Q: What is the target?

A: It is 2-amino-4-hydroxy-6-hydroxymethyldihydropteridine pyrophosphokinase, an enzyme of folate synthesis, from Alphaproteobacteria. All structures and binding effects here are computed predictions, not laboratory measurements.

Q: The target sequence is MIYIGLGANLKYKKNLSLVDSLNLAIEKMSYLSIKVLNKSSFFSSAPVPLTNQPWFVNSVISIETTFAPVELLKNLHSIEKEFGRKRDKKWGPRSLDLDVISYNKIKSISKINLPHPRMHERAFVLYPLKELDKNWIHPISGKSVSQLINELPVGQVIRKIS

The starting binder, a nanobody numbered sequentially along its chain, is EVQLQASGGGFVQPGGSLRLSCAASGYSDFIYTLGWFRQAPGKEREFVSAINTGGSGSTYYADSVKGRFTISRDNSKNTVYLQMNSLRAEDTATYYCAPAALRGSGGLVALEEYWGQGTQVTVSS

Structure prediction before any mutation:
């Protein structure tokens, strides 16, 4: 199973909510030979670490694709560019972040890091992922999603919003 | 919105014990780190202890209270407890609970928009 993390804390367009932006991003994946299988609830999350930026809306989806991991990431980046990659600031608000959380059981530390190197520390990844697969196992550590949640660092705040 | 209510304060002699409670009112889909903070008159707010409300609940303690205070939770009641043992005069303060977030420089700070009322703890002969 392939999992994609979605996040945004800057409206793409004035008349679209952050949830609308994530749903639009999911819709655009179908035009790129990326089949969305399941979607988690949406979560609101405080920035980690805490800054004066707006809170994020996050979700995780499961997908099916013929793209290899690097090509999948390139296609996800093309969607991000459509959503306003105009900001040059490294830590600025984001109209859309798309991450490959995991790609089946692949372990990689070269051209693409798989699983995502910080997924195990992020409540806004682990809680949505648990909604999609309560028995998910991290391919490097061998820990379940529930074990990873138990080990989450203190200082994260998230809320399920739909 | 979630409202956090701290209670259980009182007057106690040095060496005594108190148990504070922090309850969220209503339905809440928050998953967060709950932090206890305290403020004595004329002093800055000070971090005391924290617990993750999800999973098995990772905990964290300020050095000044480690070994004397124990934080715990009851998720069925949406409530976090602070058991304070071996109380000292310097523990006298108003105690507050709030969601706590990790700042970039390290350390935990309160999300103050979620403060409820505090509870007074007075340790005195």
């Amino acid at each position: 199973m392939i999992y994609i993390g979605l996040g945004a804390n800057l409206k793409y367009k004035k008349n679209l909510s952050l949830v609308d932006s994530l749903n639009l991003a999911i819709e655009k994946m179908s035009y790129l030979s990326i089949k969305v299988l399941n979607k988690s609830s949406f979560f609101s999350s405080a920035p980690v670490p805490l800054t004066n930026q707006p809170w994020f809306v996050n979700s995780v989806i499961s997908i099916e694709t013929t793209f290899a991991p690097v090509e999948l990431l390139k296609n996800l980046h093309s969607i991000e560019k459509e959503f306003g990659r105009k900001r040059d600031k490294k830590w600025g608000p984001r109209s859309l972040d798309l991450d490959v959380i995991s790609y089946n059981k692949i372990k990689s530390i070269s051209k693409i890091n798989l699983p995502h190197p910080r997924m195990h520390e992020r409540a806004f990844v682990l809680y949505p992922l648990k909604e999609l697969d309560k028995n998910w196992i991290h391919p490097i550590s061998g820990k379940s999603v529930s074990q990873l949640i138990n080990e989450l660092p203190v200082g994260q705040v998230i809320r399920k919003i739909s | 919105e979630v409202q956090l209510q701290a209670s259980g304060g009182g007057f106690v002699q040095p060496g005594g014990s108190l148990r504070l409670s922090c309850a969220a009112s209503g339905y809440s889909d928050f998953i967060y780190t709950l932090g206890w903070f305290r403020q004595a008159p004329g002093k800055e707010r000070e971090f005391v202890s924290a617990i993750n409300t999800g999973g098995s609940g990772s905990t964290y303690y300020a050095d000044s209270v480690k070994g004397r205070f124990t934080i715990s939770r009851d998720n069925s009641k949406n409530t976090v407890y602070l058991q304070m043992n071996s109380l000292r005069a310097e523990d006298t303060a108003t105690y507050y609970c709030a969601p706590a977030a990790l700042r970039g420089s390290g350390g935990l700070v309160a999300l103050e928009e979620y403060w409820g009322q505090g509870t007074q703890v007075t340790v005195s002969s």

Where does it sit?

A: It is modelled against the target's stretch from I149 to K160, which runs from a helix through a loop into a strand. Target L50, W55 and Y127 flank that stretch.

Q: Before I order L111W, in CDR3, does it hurt binding?

A: Yes, predicted binding suffers badly. Binder L111 rests against target L50, W55 and V157, whereas the tryptophan variant has no reliable pose. The larger ring probably doesn't fit there.

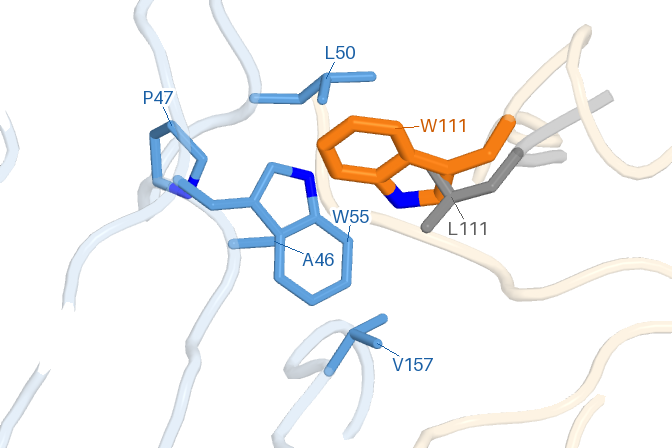
Binder L111W near target L50, W55 and V157, with the old side chain gray, the new one orange and target residues blue. These views use one predicted model apiece and draw its polar contacts as dashes; the text goes by what most predictions agree on, which may be fewer bonds.

Q: With D29Q in CDR1 and L102F in CDR3, would the binder hold on more firmly?

A: No, less firmly, by prediction. Q29 touches target K160 but loses D29's backbone hydrogen bond to it. F102 keeps the backbone bonds to target L50 and G155, while binder F30 leaves target V157 and R159. Either mutation could be responsible.

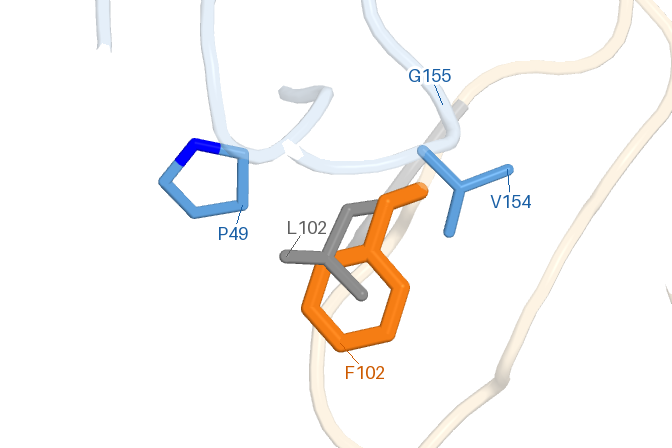
Binder L102F beside target P49, V154 and G155.

Q: Is the variant with I31V in CDR1 and L108Y in CDR3 better or worse than the best design so far?

A: Predicted binding is far worse. V31 still meets target Y127 and I158, and Y108 adds target G155 to its V154 contact, so the contacts don't explain the drop.

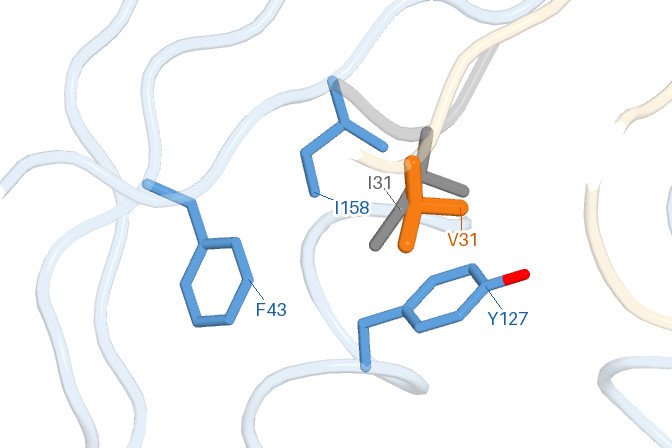
Binder I31V with target F43, Y127 and I158.

Q: Is I31D favourable or unfavourable?

A: Strongly unfavourable in the prediction, with no dependable pose. Binder I31 lies against target Y127 and I158 and pairs with the I158 backbone. A charged group is probably costly to bury on that nonpolar surface.

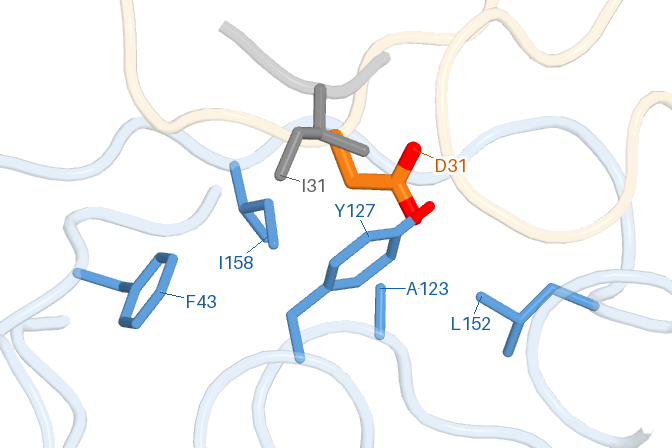
Binder I31D, laid onto the earlier design's pose, near target Y127, L152 and I158.

Q: Would ordering D29N with S58R, in CDR2, cost me binding?

A: No, the pair is predicted to help. N29 keeps the backbone pairing with target K160, adds another hydrogen bond to that backbone and touches target R159. Binder S58 bonded to the backbone of target N150 and L152; R58 bonds to that of E151 and L152. The credit can't be divided, and both mutations carry forward.

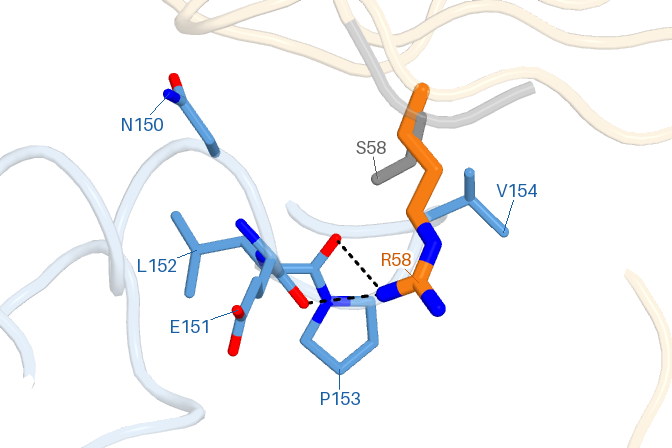
Binder S58R beside target N150 through V154.

Q: Would I31V with N52F, in CDR2, give a firmer hold?

A: No, the expected hold is much weaker. V31 keeps its contacts, but F52 only grazes the target, losing N52's hydrogen bond to the target L152 backbone and its packing on V154. Binder T33 also loses its backbone bond to target Q156. Both I31V variants fare badly, though neither tests it alone.

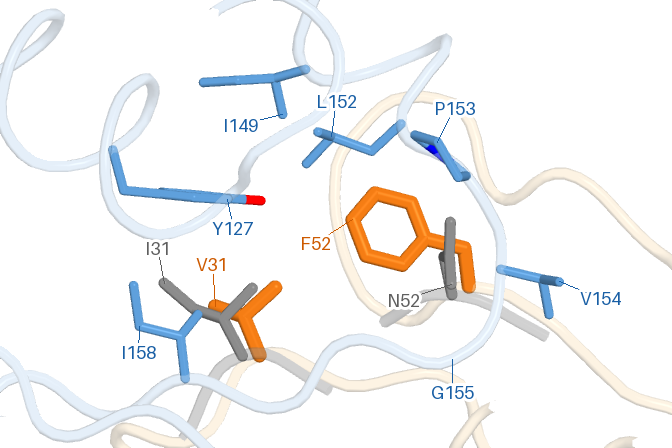
Binder I31V and N52F with target Y127, L152, V154 and I158.

Q: Is binding better or worse with G55L in CDR2 and A101V in CDR3?

A: It is predicted to be far worse, and no trustworthy pose emerges. Binder G55 only brushed target Y127, I149 and N150, while A101 sat against target L50. Either larger side chain might crowd the interface, or the loop may need glycine's flexibility.

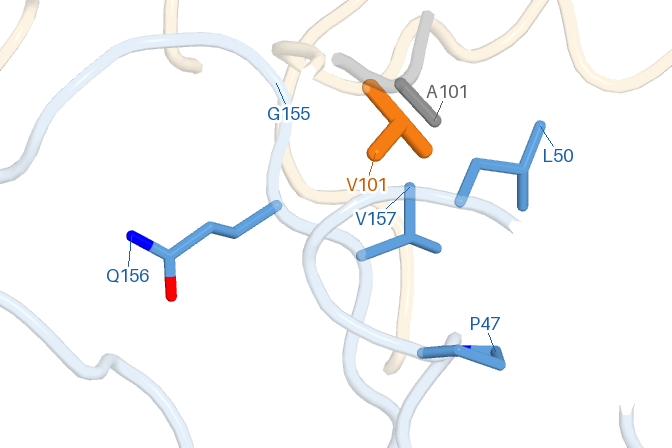
Binder A101V, laid onto the earlier design's pose, near target L50, G155 and V157.

Q: Is T33G, in CDR1, favourable?

A: It is predicted to be highly unfavourable. Binder T33 packs against target G155, hydrogen-bonds to its backbone and pairs with the Q156 backbone. Glycine keeps none of this, suggesting that threonine both supplies a polar contact and steadies the main chain.

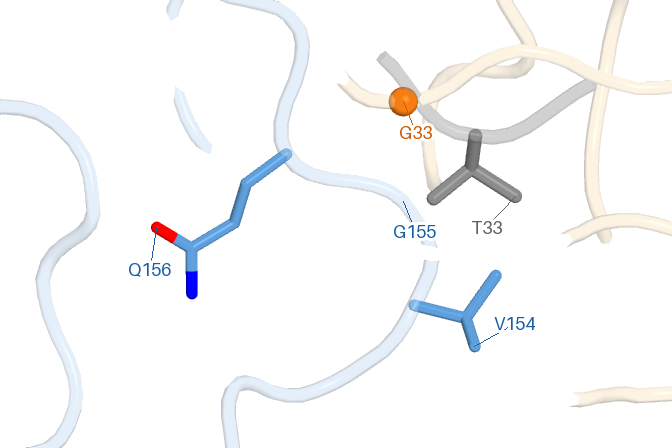
Binder T33G beside target V154, G155 and Q156.

Q: Before I order I31Y with Y114F, in CDR3, do they hurt?

A: No, they are predicted to be essentially neutral. Y31 preserves the contacts with target Y127 and I158, and F114 settles against target W55, which Y114 hardly reached. Position 31 seems to tolerate a large ring, at least in this pairing. Neither mutation is kept.

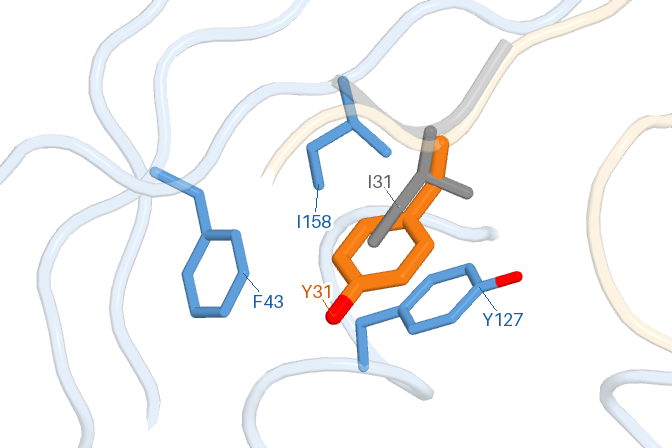
Binder I31Y with target F43, Y127 and I158.

Q: Would S56G, in CDR2, make the binder hold more firmly?

A: Yes, more firmly, by prediction. G56 gives up serine's packing against target N150 but retains the backbone hydrogen bond. Binder N52 gains a bond to the target P153 backbone, and R58 trades its bond to target L152 for packing on E151. Glycine may let the loop settle more comfortably. This becomes the best design so far.

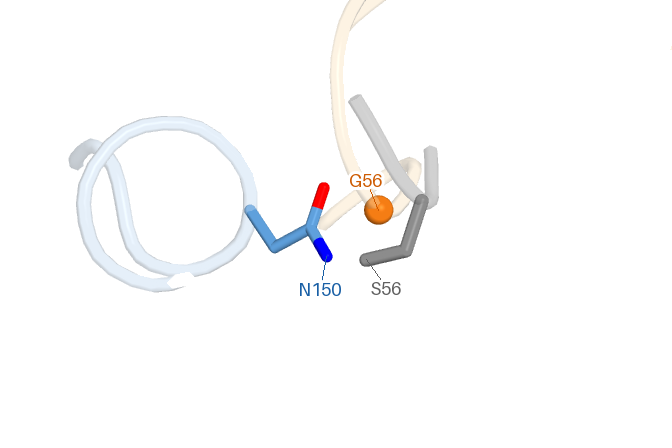
Binder S56G next to target N150.

Q: Does F30D, in CDR1, bind better or worse than that?

A: Far worse, the prediction says. Binder F30 lies against target R159; aspartate keeps that contact and even adds a salt bridge. The charge pair apparently cannot replace a broad aromatic face.

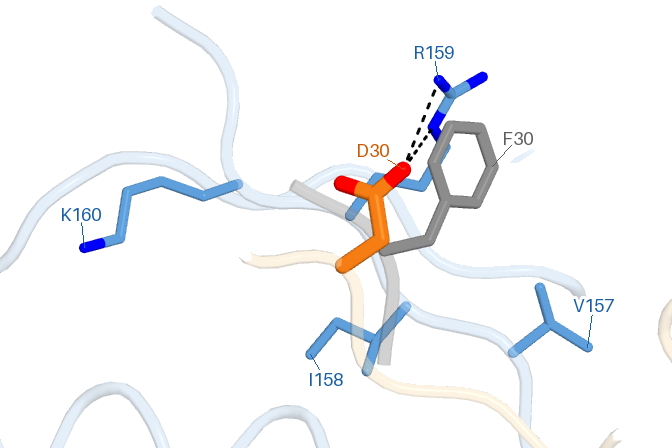
Binder F30D beside target V157 through K160.

Q: Are Y32L in CDR1 and G55S in CDR2 favourable together?

A: They are markedly unfavourable for predicted binding. L32 contacts target Y127 and Q156 instead of V157, and S55 merely skims target N150. Binder N29 and G56 lose their backbone bonds to target K160 and N150. Both loops seem disturbed, and either mutation could be the cause.

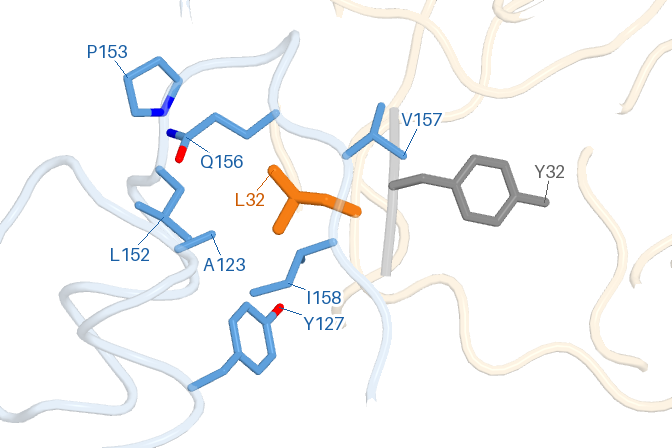
Binder Y32L among target Y127, Q156 and V157.

Q: Would ordering R58M with R103M, in CDR3, set binding back?

A: Yes, predicted binding suffers. M58 still lies against target E151 and V154, but cannot donate arginine's hydrogen bond to the E151 backbone. Binder position 103 hardly reaches target P49 and L50 either way. The lost bond is a plausible cause, though two positive charges also disappear.

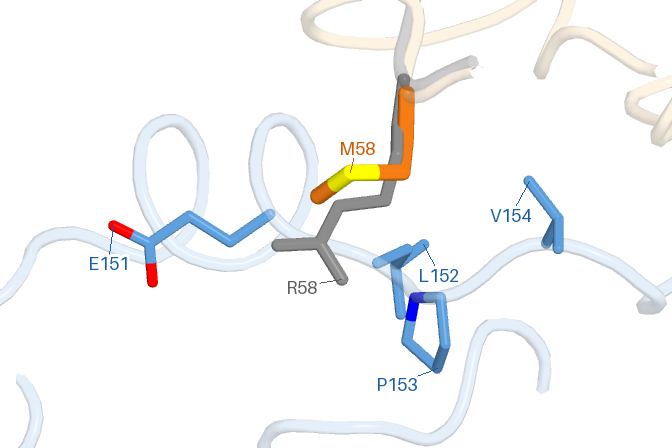
Binder R58M beside target E151 through V154.

Q: With V109F and L111M, both in CDR3, would the hold be firmer?

A: No, it is expected to weaken. Binder V109 grazed target L50, while F109 finds no steady contact. M111 keeps target V157 but exchanges L50 for W55. Losing touch with L50 may matter, though neither mutation is isolated.

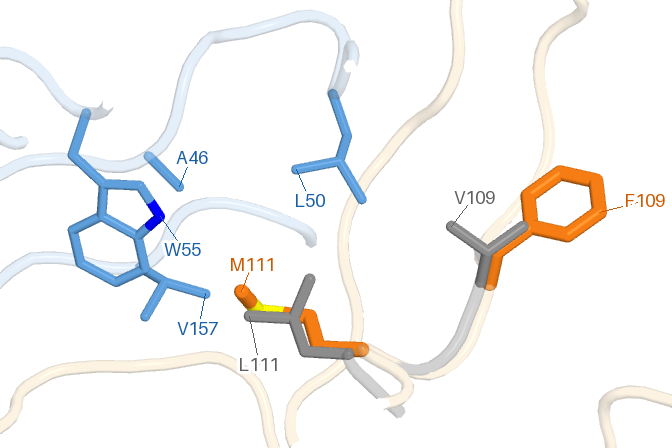
Binder L111M and V109F near target L50, W55 and V157.

Q: Is Y32D better or worse than the best design so far?

A: Predicted binding drops sharply. Binder Y32 rests on target V157, whereas aspartate scarcely reaches Q156, V157 or I158. A short, charged side chain probably covers that nonpolar spot poorly.

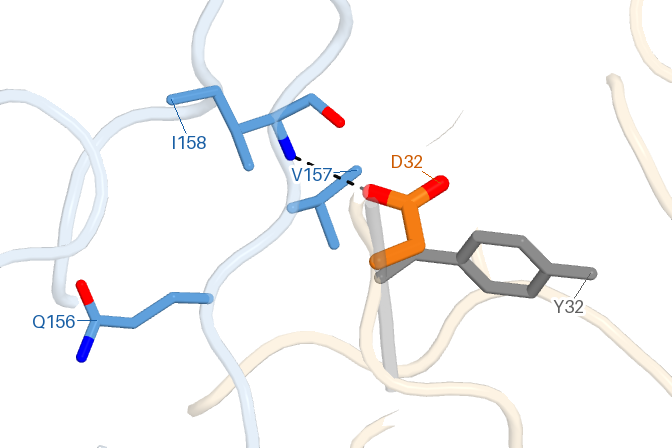
Binder Y32D with target Q156, V157 and I158.

Q: Is F30W favourable or unfavourable?

A: Favourable, in the prediction, and it is kept. In the best design so far, binder F30 packs only against target R159; tryptophan spans W55, V157 and R159. Binder N29 also regains its extra bond to the target K160 backbone. Taken with F30D, this suggests that broad aromatic coverage suits the position.

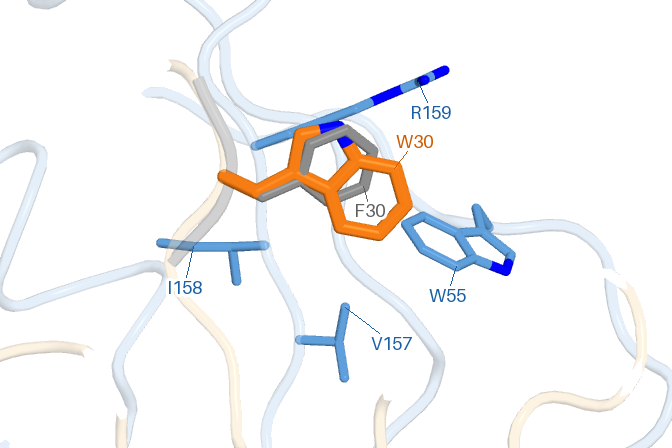
Binder F30W with target W55, V157 and R159.

Q: Which design is best overall?

A: The one carrying D29N, F30W, S56G and S58R. It has a confidently modelled interface and is predicted to bind far better than the start.

Its sequence is EVQLQASGGGFVQPGGSLRLSCAASGYSNWIYTLGWFRQAPGKEREFVSAINTGGGGRTYYADSVKGRFTISRDNSKNTVYLQMNSLRAEDTATYYCAPAALRGSGGLVALEEYWGQGTQVTVSS

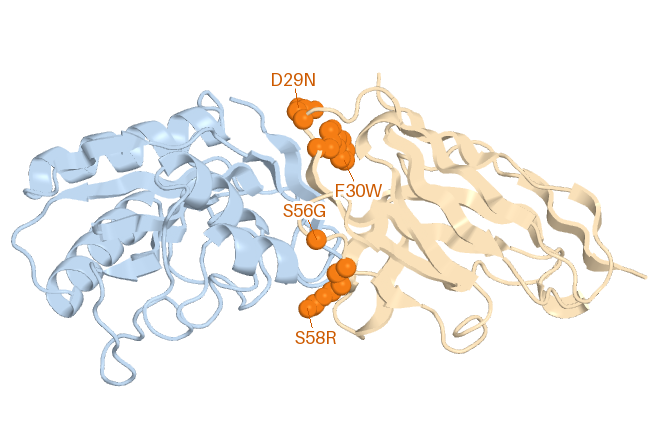
The whole final complex, with the target pale blue, the binder pale orange and side chains that differ from the start as orange spheres.

Q: What does this target want from a binder?

A: The predictions favor a CDR1 that pairs with the target backbone at Q156, I158 and K160 while covering the nonpolar surface alongside. In the binder, that means tryptophan at 30, isoleucine or perhaps tyrosine at 31, tyrosine at 32 and threonine at 33. Asparagine at 29 is favored in company with arginine at 58.

In CDR2, they favor N52, G56 and R58 hydrogen-bonding to the backbone of target N150 to L152. In CDR3, binder L102 pairs with the backbone of target L50 and G155, and leucine suits position 111, against target L50, W55 and V157.

They argue against aspartate at binder positions 30 to 32, even with a salt bridge, and against glycine at 33 or tryptophan at 111. Valine at 31 and replacements for binder G55 are also suspect, though they appear only alongside other mutations.